# Designing a minibinder for a 4-vinyl reductase domain protein

The target is a 4-vinyl reductase (4VR) domain-containing protein from Methanosarcinales.

Target sequence: MNGTECDVNSIGFSCPALVAAVAEVSHVRFRDARVLFDPIIKEAARIWLQGSKIDTSKNFDRLEDVITRFVESMPDPPDLTMTTAPGGAVKLVIGNTCPFWSACQIMNEKIGVIEGCAEAITLLQVIDQMWQSGESLTYEFQPAQRRGRACTIYIGTVEQILLNQEYQSLYNS

Starting binder sequence: DDDDDDDDDERNERIAKILSRNIMQAYLEQKYDNYDDDDKIEKFKKKFSKKLKKLRKMLRKRKANSKAFKIVDRIEKDLKKQ

Predicted complex (target, then binder):
Amino acid sequence: MNGTECDVNSIGFSCPALVAAVAEVSHVRFRDARVLFDPIIKEAARIWLQGSKIDTSKNFDRLEDVITRFVESMPDPPDLTMTTAPGGAVKLVIGNTCPFWSACQIMNEKIGVIEGCAEAITLLQVIDQMWQSGESLTYEFQPAQRRGRACTIYIGTVEQILLNQEYQSLYNS
Amino acid sequence: DDDDDDDDDERNERIAKILSRNIMQAYLEQKYDNYDDDDKIEKFKKKFSKKLKKLRKMLRKRKANSKAFKIVDRIEKDLKKQ
Repeated sequence: MNGTECDVNSIGFSCPALVAAVAEVSHVRFRDARVLFDPIIKEAARIWLQGSKIDTSKNFDRLEDVITRFVESMPDPPDLTMTTAPGGAVKLVIGNTCPFWSACQIMNEKIGVIEGCAEAITLLQVIDQMWQSGESLTYEFQPAQRRGRACTIYIGTVEQILLNQEYQSLYNS
Repeated sequence: DDDDDDDDDERNERIAKILSRNIMQAYLEQKYDNYDDDDKIEKFKKKFSKKLKKLRKMLRKRKANSKAFKIVDRIEKDLKKQ
């Protein structure tokens, strides 16, 4: 069955080289790619959403409903699972159907690490537009850079991220 | 039980990194939204510098190590350059 053409395919902010270059410049300037990467990619997502056919006008009480509605709005949605992490953050697991998969590979080649997650940042922009709460959210993630495995993304408040035992155990060892 | 032991140094370093990054990101978002208004940008610098001072106060109360304070120091230096 033919689906509706995806506006993501018509909009070039997911260009692997450009996304990776933003991360590299931020890494060089701030020793943390996310410092510039996160706000630049978030603005790109905002601009892309304005040009897309995705309806972001409805507000939802639950964060999970926002994410579900956005993913269901895509004509070719990534293969994604969603659960709740310890501490309350939303946990997302996504593999090589991620639209930014190639960008992360280039980022790893150029700076030796994957320090920013454009998928998570796009979701944060969607959340800003569709979630009724005024709480400030951030993300953390574990990329699948070496194993061909899925990436794990955590979205929540800073407190929820700090209470997340999966994330703490990963970084304390 | 290693997780019950308060490995305070590493936890404090993570707190410093995450919160100072969030402060810098919030500042840069305001700066880019107001790129044509130097007076607003300067007010935002002062606002977010105050947030970094509050982070230092919290880290002092938590008896954080010098590495945690160096993380905040670097972000504060970078914020003043931006």

Every structure and binding effect described here is predicted by computation, not measured.

## Arg11 to His, Arg74 to Leu

What happens when these binder arginines, in helices 1 and 3, become histidine and leucine?

The modelled interaction gets weaker, so the starting design remains the baseline. Arg11 only grazes target Gln168, while Arg74 rests against target Arg31 despite their like charges. Leucine would remove that repulsion, but the candidate cannot be placed reliably, leaving the loss unexplained.

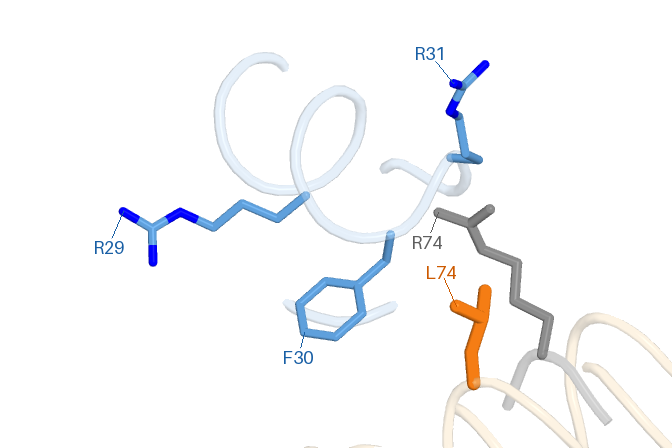
Arg74 to Leu, overlaid on the earlier pose near target Arg29, Phe30 and Arg31, with the old side chain gray, the new one orange and target residues blue. These views use one predicted model apiece and draw its polar contacts as dashes; the text follows the consensus of the predictions, so the two can differ.

## Leu28 to Ala, Gln82 to Leu

How does the binder fare with alanine at 28 in helix 1 and leucine at its tail?

Predicted binding is essentially unchanged, and the baseline stays. Ala28 gives up leucine's contact with target Val35, while Leu82 settles against target Phe30, which glutamine only brushes. The hydrophobic contacts lost and gained may cancel.

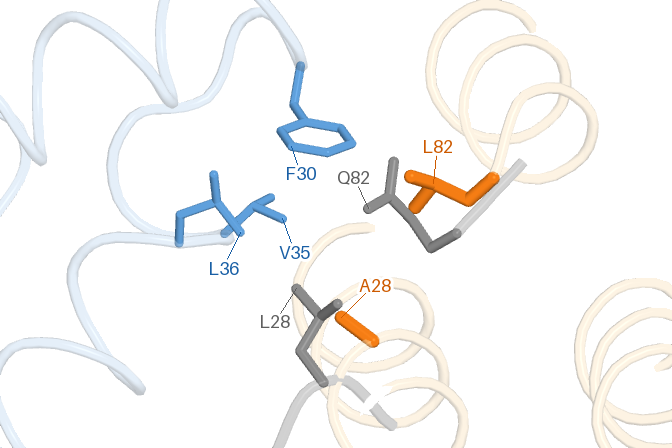
Leu28 to Ala and Gln82 to Leu, with target Phe30, Val35 and Leu36.

## Arg11 to Leu, Gln82 to Glu

What about leucine at 11 and glutamate at the tail?

This candidate is predicted to bind far more tightly and becomes the baseline. Leu11 meets target Leu162, a natural hydrophobic partner, and Glu82 lies against target Phe30. Binder Glu10 and Arg14 gain hydrogen bonds to target Asn172 and the Ile161 backbone, respectively, and binder Lys17 pairs with target Asp32. Either substitution could be responsible.

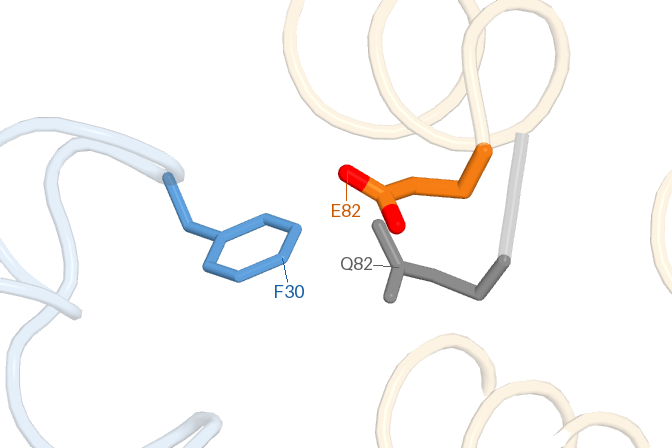
Gln82 to Glu beside target Phe30.

## Ile15 to Trp, Glu82 to Asp

What follows from a larger side chain in helix 1 and a shorter one at the tail?

A large predicted loss follows, and neither is kept. Trp15 touches target Leu162 as isoleucine does, but Asp82 loses target Phe30. The new bonds from binder Arg14 and Lys17 also vanish. Tryptophan may unsettle the helix, or aspartate may lack reach.

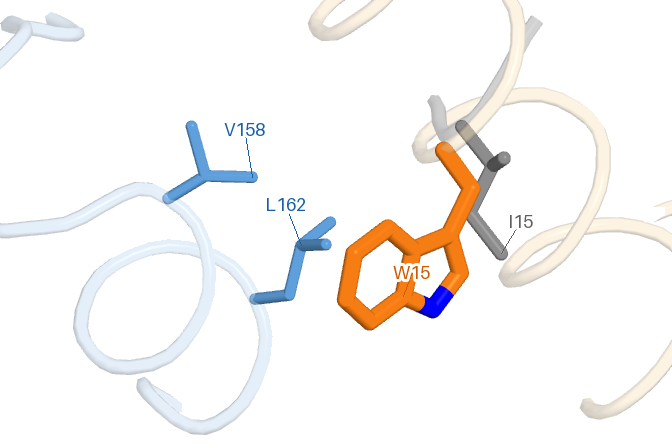
Ile15 to Trp with target Val158 and Leu162.

## Glu10 to Lys, Glu82 to Gln

What if Glu10 in helix 1 turns positive and the tail residue neutral?

The candidate is predicted to bind more weakly and is dropped. Lys10 loses glutamate's hydrogen bond to target Asn172, and binder Ile18 leaves target Leu162. Gln82 still meets target Phe30, so the lost bond or the altered charges may be the cause.

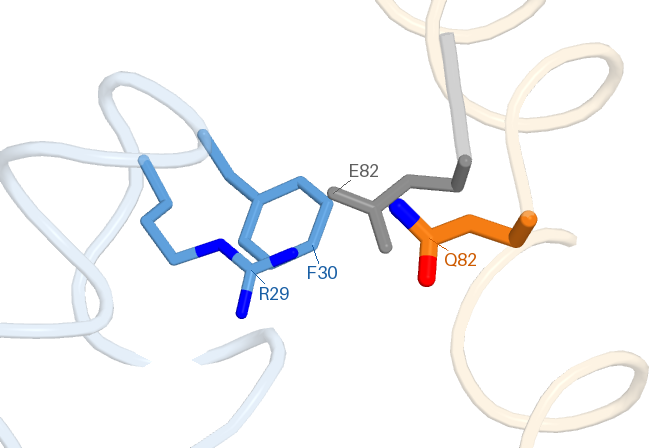
Glu82 to Gln near target Arg29 and Phe30.

## Glu10 to Lys, Gln25 to Tyr

How does Lys10 do alongside tyrosine at 25, further along helix 1?

The modelled interaction gets much weaker, and the baseline stands. In the baseline, Glu10 bonds to target Asn172, while Gln25 hydrogen-bonds to the target's Arg34 backbone and touches Val35. A rigid ring may suit that spot poorly, though no dependable pose emerges to show it.

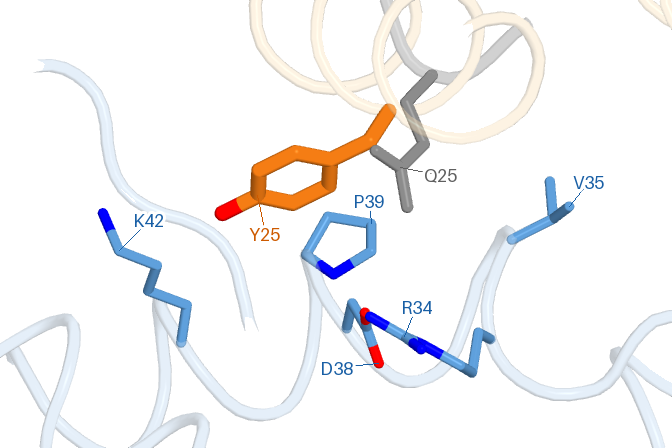
Gln25 to Tyr among target Arg34, Val35, Asp38, Pro39 and Lys42.

## Arg74 to Trp, Glu82 to Met

What do hydrophobic residues do in helix 3 and the tail?

They bring a predicted loss and are discarded. Trp74 contacts target Phe30 instead of Arg31, while Met82 loses Phe30. Helix 1 gains contacts with target Pro39 and Lys42 but forfeits polar bonds from binder Glu10, Lys17 and Gln25, suggesting a shift to a poorer fit.

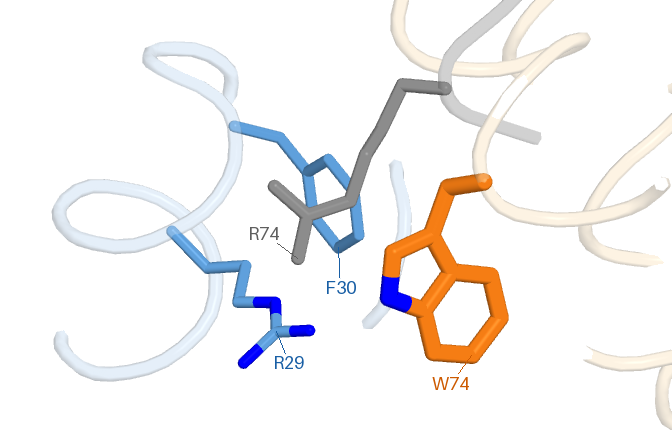
Arg74 to Trp near target Arg29 and Phe30, with the old binder overlaid on the new pose.

## Arg14 to Val, Arg74 to Trp

What if Trp74 comes with valine at 14 in helix 1?

Predicted binding falls sharply, so the baseline holds. The candidate has no trustworthy placement. Valine's side chain cannot make Arg14's hydrogen bond to the target's Ile161 backbone, which plausibly adds to any cost of replacing Arg74 beside target Arg31.

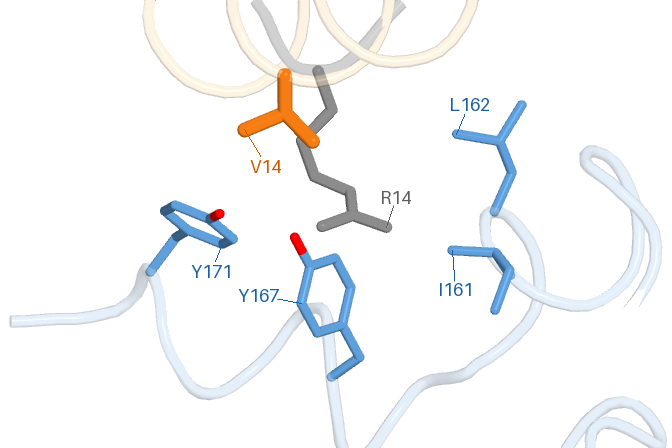
Arg14 to Val with target Ile161, Leu162, Tyr167 and Tyr171.

## Asp8 to Arg, Arg74 to Asp

What comes of reversing charges in helices 1 and 3?

The modelled interaction gets stronger, and both substitutions enter the baseline. Neither residue at 8 makes steady target contact. Asp74, however, replaces repulsion with a salt bridge to target Arg31, which binder Asp78 now pairs with too. Charge matching is the likelier explanation, although it is not tested alone.

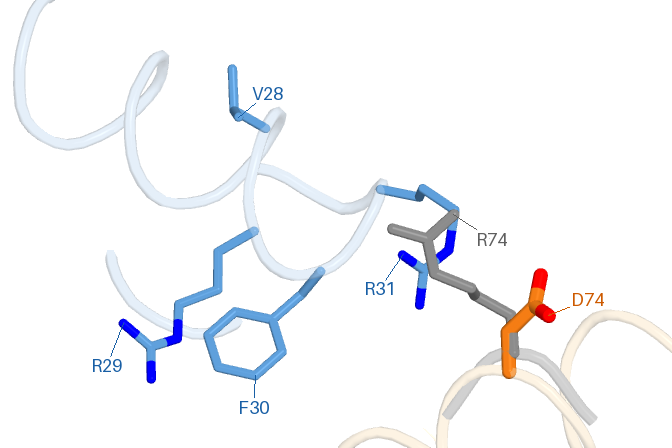
Arg74 to Asp beside target Val28, Arg29, Phe30 and Arg31.

## Asp7 to Lys, Asp37 to Asn

What is the effect of replacing aspartates in helix 1 and a binder loop?

There is no appreciable predicted change, and the baseline is retained. Neither position holds a contact with the target before or after, which probably explains the indifference.

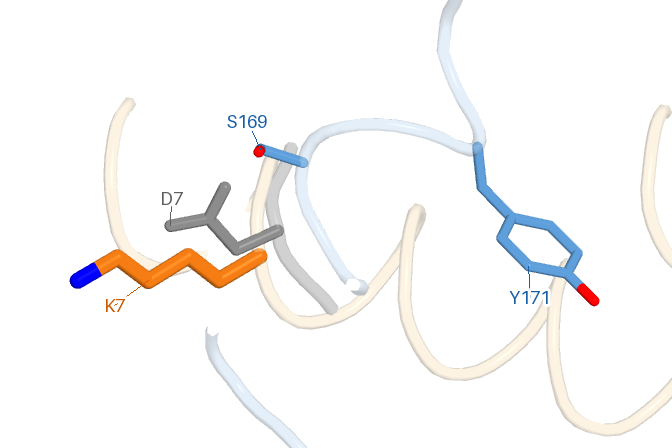
Asp7 to Lys near target Ser169 and Tyr171.

## Glu10 to His, Leu11 to Phe

How do neighboring rings early in helix 1 perform?

Predicted binding stays about level, so they are not adopted. In this baseline, Glu10 and Leu11 only skim the target. His10 hydrogen-bonds to target Asn172 and Phe11 covers target Leu162 and Gln168, but binder Arg14 loses Gln168, perhaps offsetting those additions.

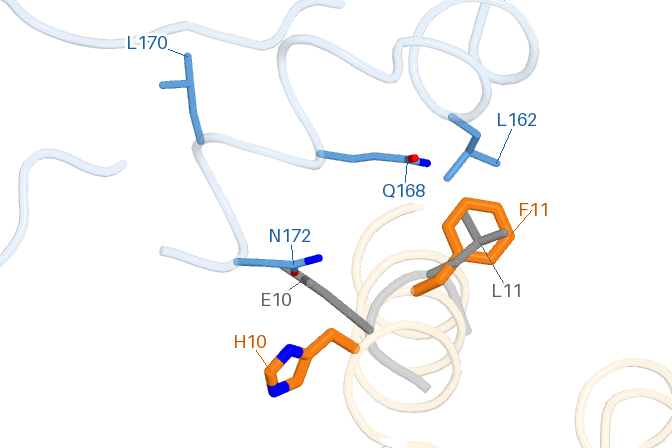
Leu11 to Phe and Glu10 to His, with target Leu162, Gln168, Leu170 and Asn172.

## Arg14 to Asp, Arg21 to Tyr

What happens with aspartate and tyrosine in place of these helix 1 arginines?

The predicted loss is large, and both arginines stay. Arg14 lies against target Tyr167 and Gln168, while Arg21 forms a salt bridge with target Asp32. Aspartate lacks the reach of the former and tyrosine the charge of the latter, but the candidate's pose is too uncertain to assign blame.

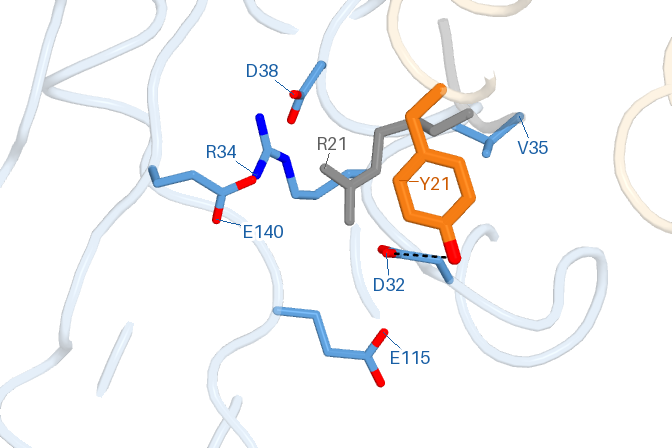
Arg21 to Tyr among target Asp32, Arg34, Val35, Asp38, Glu115 and Glu140.

## Ile75 to Lys, Asp78 to Ala

What do lysine and alanine bring to helix 3?

They yield a predicted gain and join the baseline. Ile75 hardly reaches target Phe30 and Arg31, whereas Lys75 forms a salt bridge with target Asp32. Ala78 keeps aspartate's contact with Phe30, and binder Leu28 now meets that ring too. Binder Arg21 gains target Val35 and Glu115. Together these seem to outweigh the loss of the salt bridges from positions 74 and 78 to target Arg31.

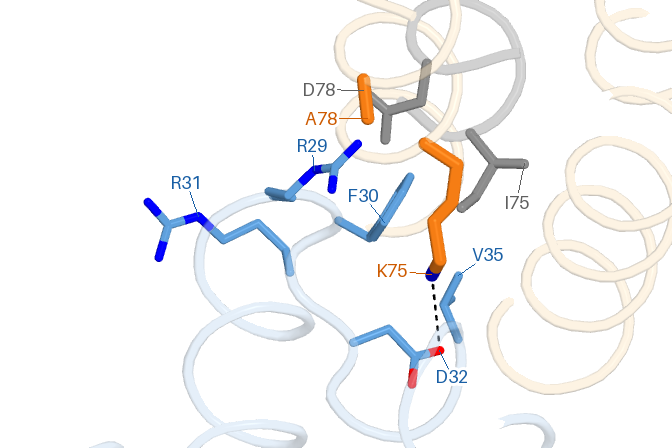
Asp78 to Ala and Ile75 to Lys, with target Arg29, Phe30, Arg31, Asp32 and Val35.

## Ile15 to Arg, Leu28 to Glu

What if these hydrophobic helix 1 residues become charged?

The candidate is predicted to bind much more weakly and is set aside. Arg15 still touches target Leu162, but Glu28 meets target Leu36 instead of Phe30. Binder Glu82 also loses Phe30, and binder Arg21 trades target Glu115 for Glu140. Placing charges against nonpolar surfaces is probably costly.

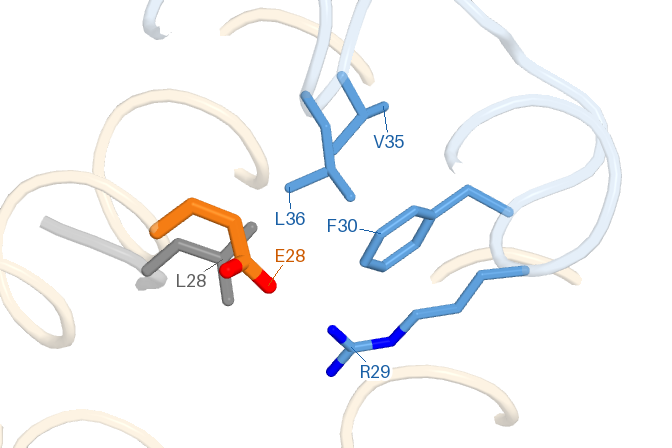
Leu28 to Glu near target Arg29, Phe30, Val35 and Leu36.

## Arg14 to Lys, Leu28 to Pro

How does helix 1 respond to lysine at 14 and proline at 28?

The modelled interaction weakens greatly, leaving the baseline in place. Lys14 keeps only target Leu162, losing arginine's hydrogen bonds to the Ile161 backbone and Gln168 and its contact with Tyr167 and Tyr171. Charge alone seems insufficient there. Pro28 moves from target Phe30 to Leu36 and may also distort the helix.

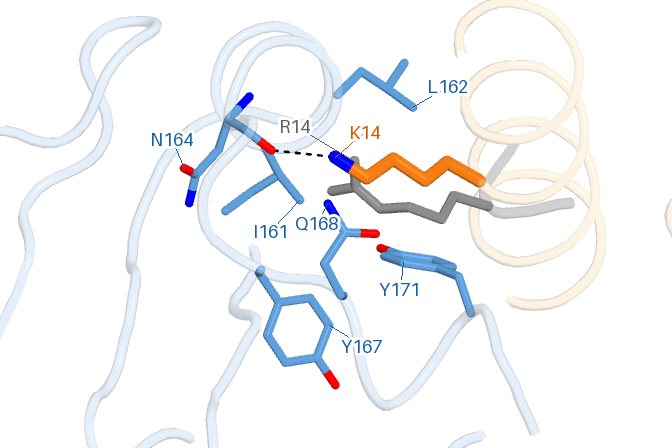
Arg14 to Lys among target Ile161, Leu162, Asn164, Tyr167, Gln168 and Tyr171.

## Asp7 to Phe, Arg14 to Met

What about phenylalanine at 7 and methionine at 14, both in helix 1?

The result is a predicted loss, and neither is kept. Asp7, which in this baseline bonds to target Asn172, gives way to a phenylalanine contacting target Gln168. Met14 preserves contact with target Leu162, Tyr167 and Tyr171 but lacks arginine's hydrogen bonds, suggesting that length supplies only part of what this site needs.

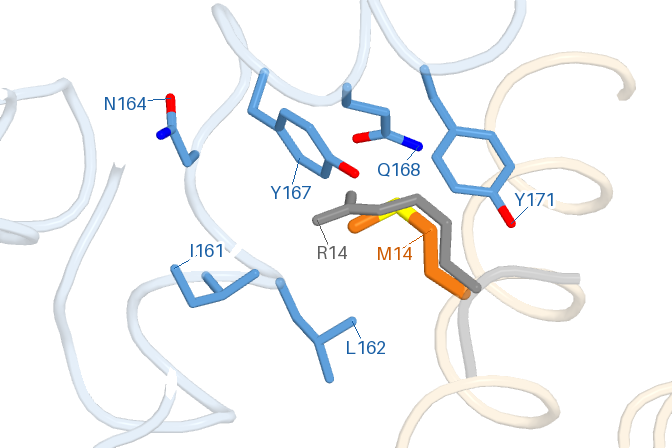
Arg14 to Met among target Ile161, Leu162, Asn164, Tyr167, Gln168 and Tyr171.

## The final design and the target's preferences

The best design carries Asp8 to Arg, Arg11 to Leu, Arg74 to Asp, Ile75 to Lys, Asp78 to Ala and Gln82 to Glu. It is predicted to bind far more tightly than the starting design, with a confidently modelled interface.

Final binder sequence: DDDDDDDRDELNERIAKILSRNIMQAYLEQKYDNYDDDDKIEKFKKKFSKKLKKLRKMLRKRKANSKAFKIVDDKEKALKKE

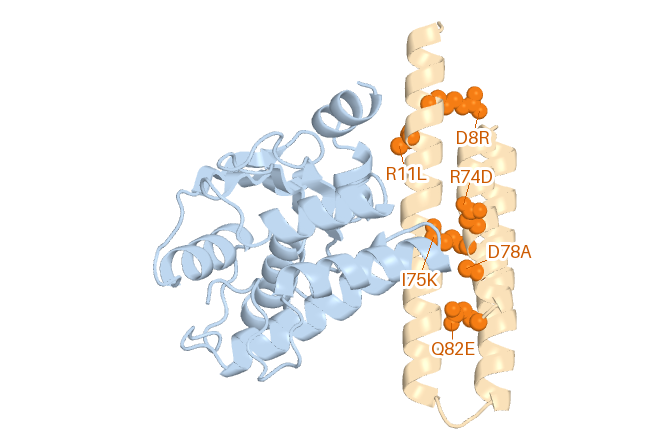
The final complex, with the target pale blue, the binder pale orange and side chains that differ from the start as orange spheres.

The predictions favor arginine at binder position 14, where it both hydrogen-bonds and lies against the target's tyrosines. Nearby, they favor aliphatic residues at 11, 15 and 18, around target Val158 and Leu162, and Gln25 further along for the target's Arg34 backbone. Target Asp32 and Glu115 suit positive partners at binder positions 17, 21 and 75, while target Arg31 suits aspartate at 74. Target Phe30 is covered by binder Met24, Leu28, Ala78 and Glu82, the last also pairing with target Arg29.

Because substitutions come in pairs, individual effects remain inferences. With that limit, the predictions argue against replacing the binder's Arg14 or Arg21, and against lysine at 10, tryptophan or arginine at 15, tyrosine at 25, glutamate or proline at 28, and large hydrophobic residues at 74.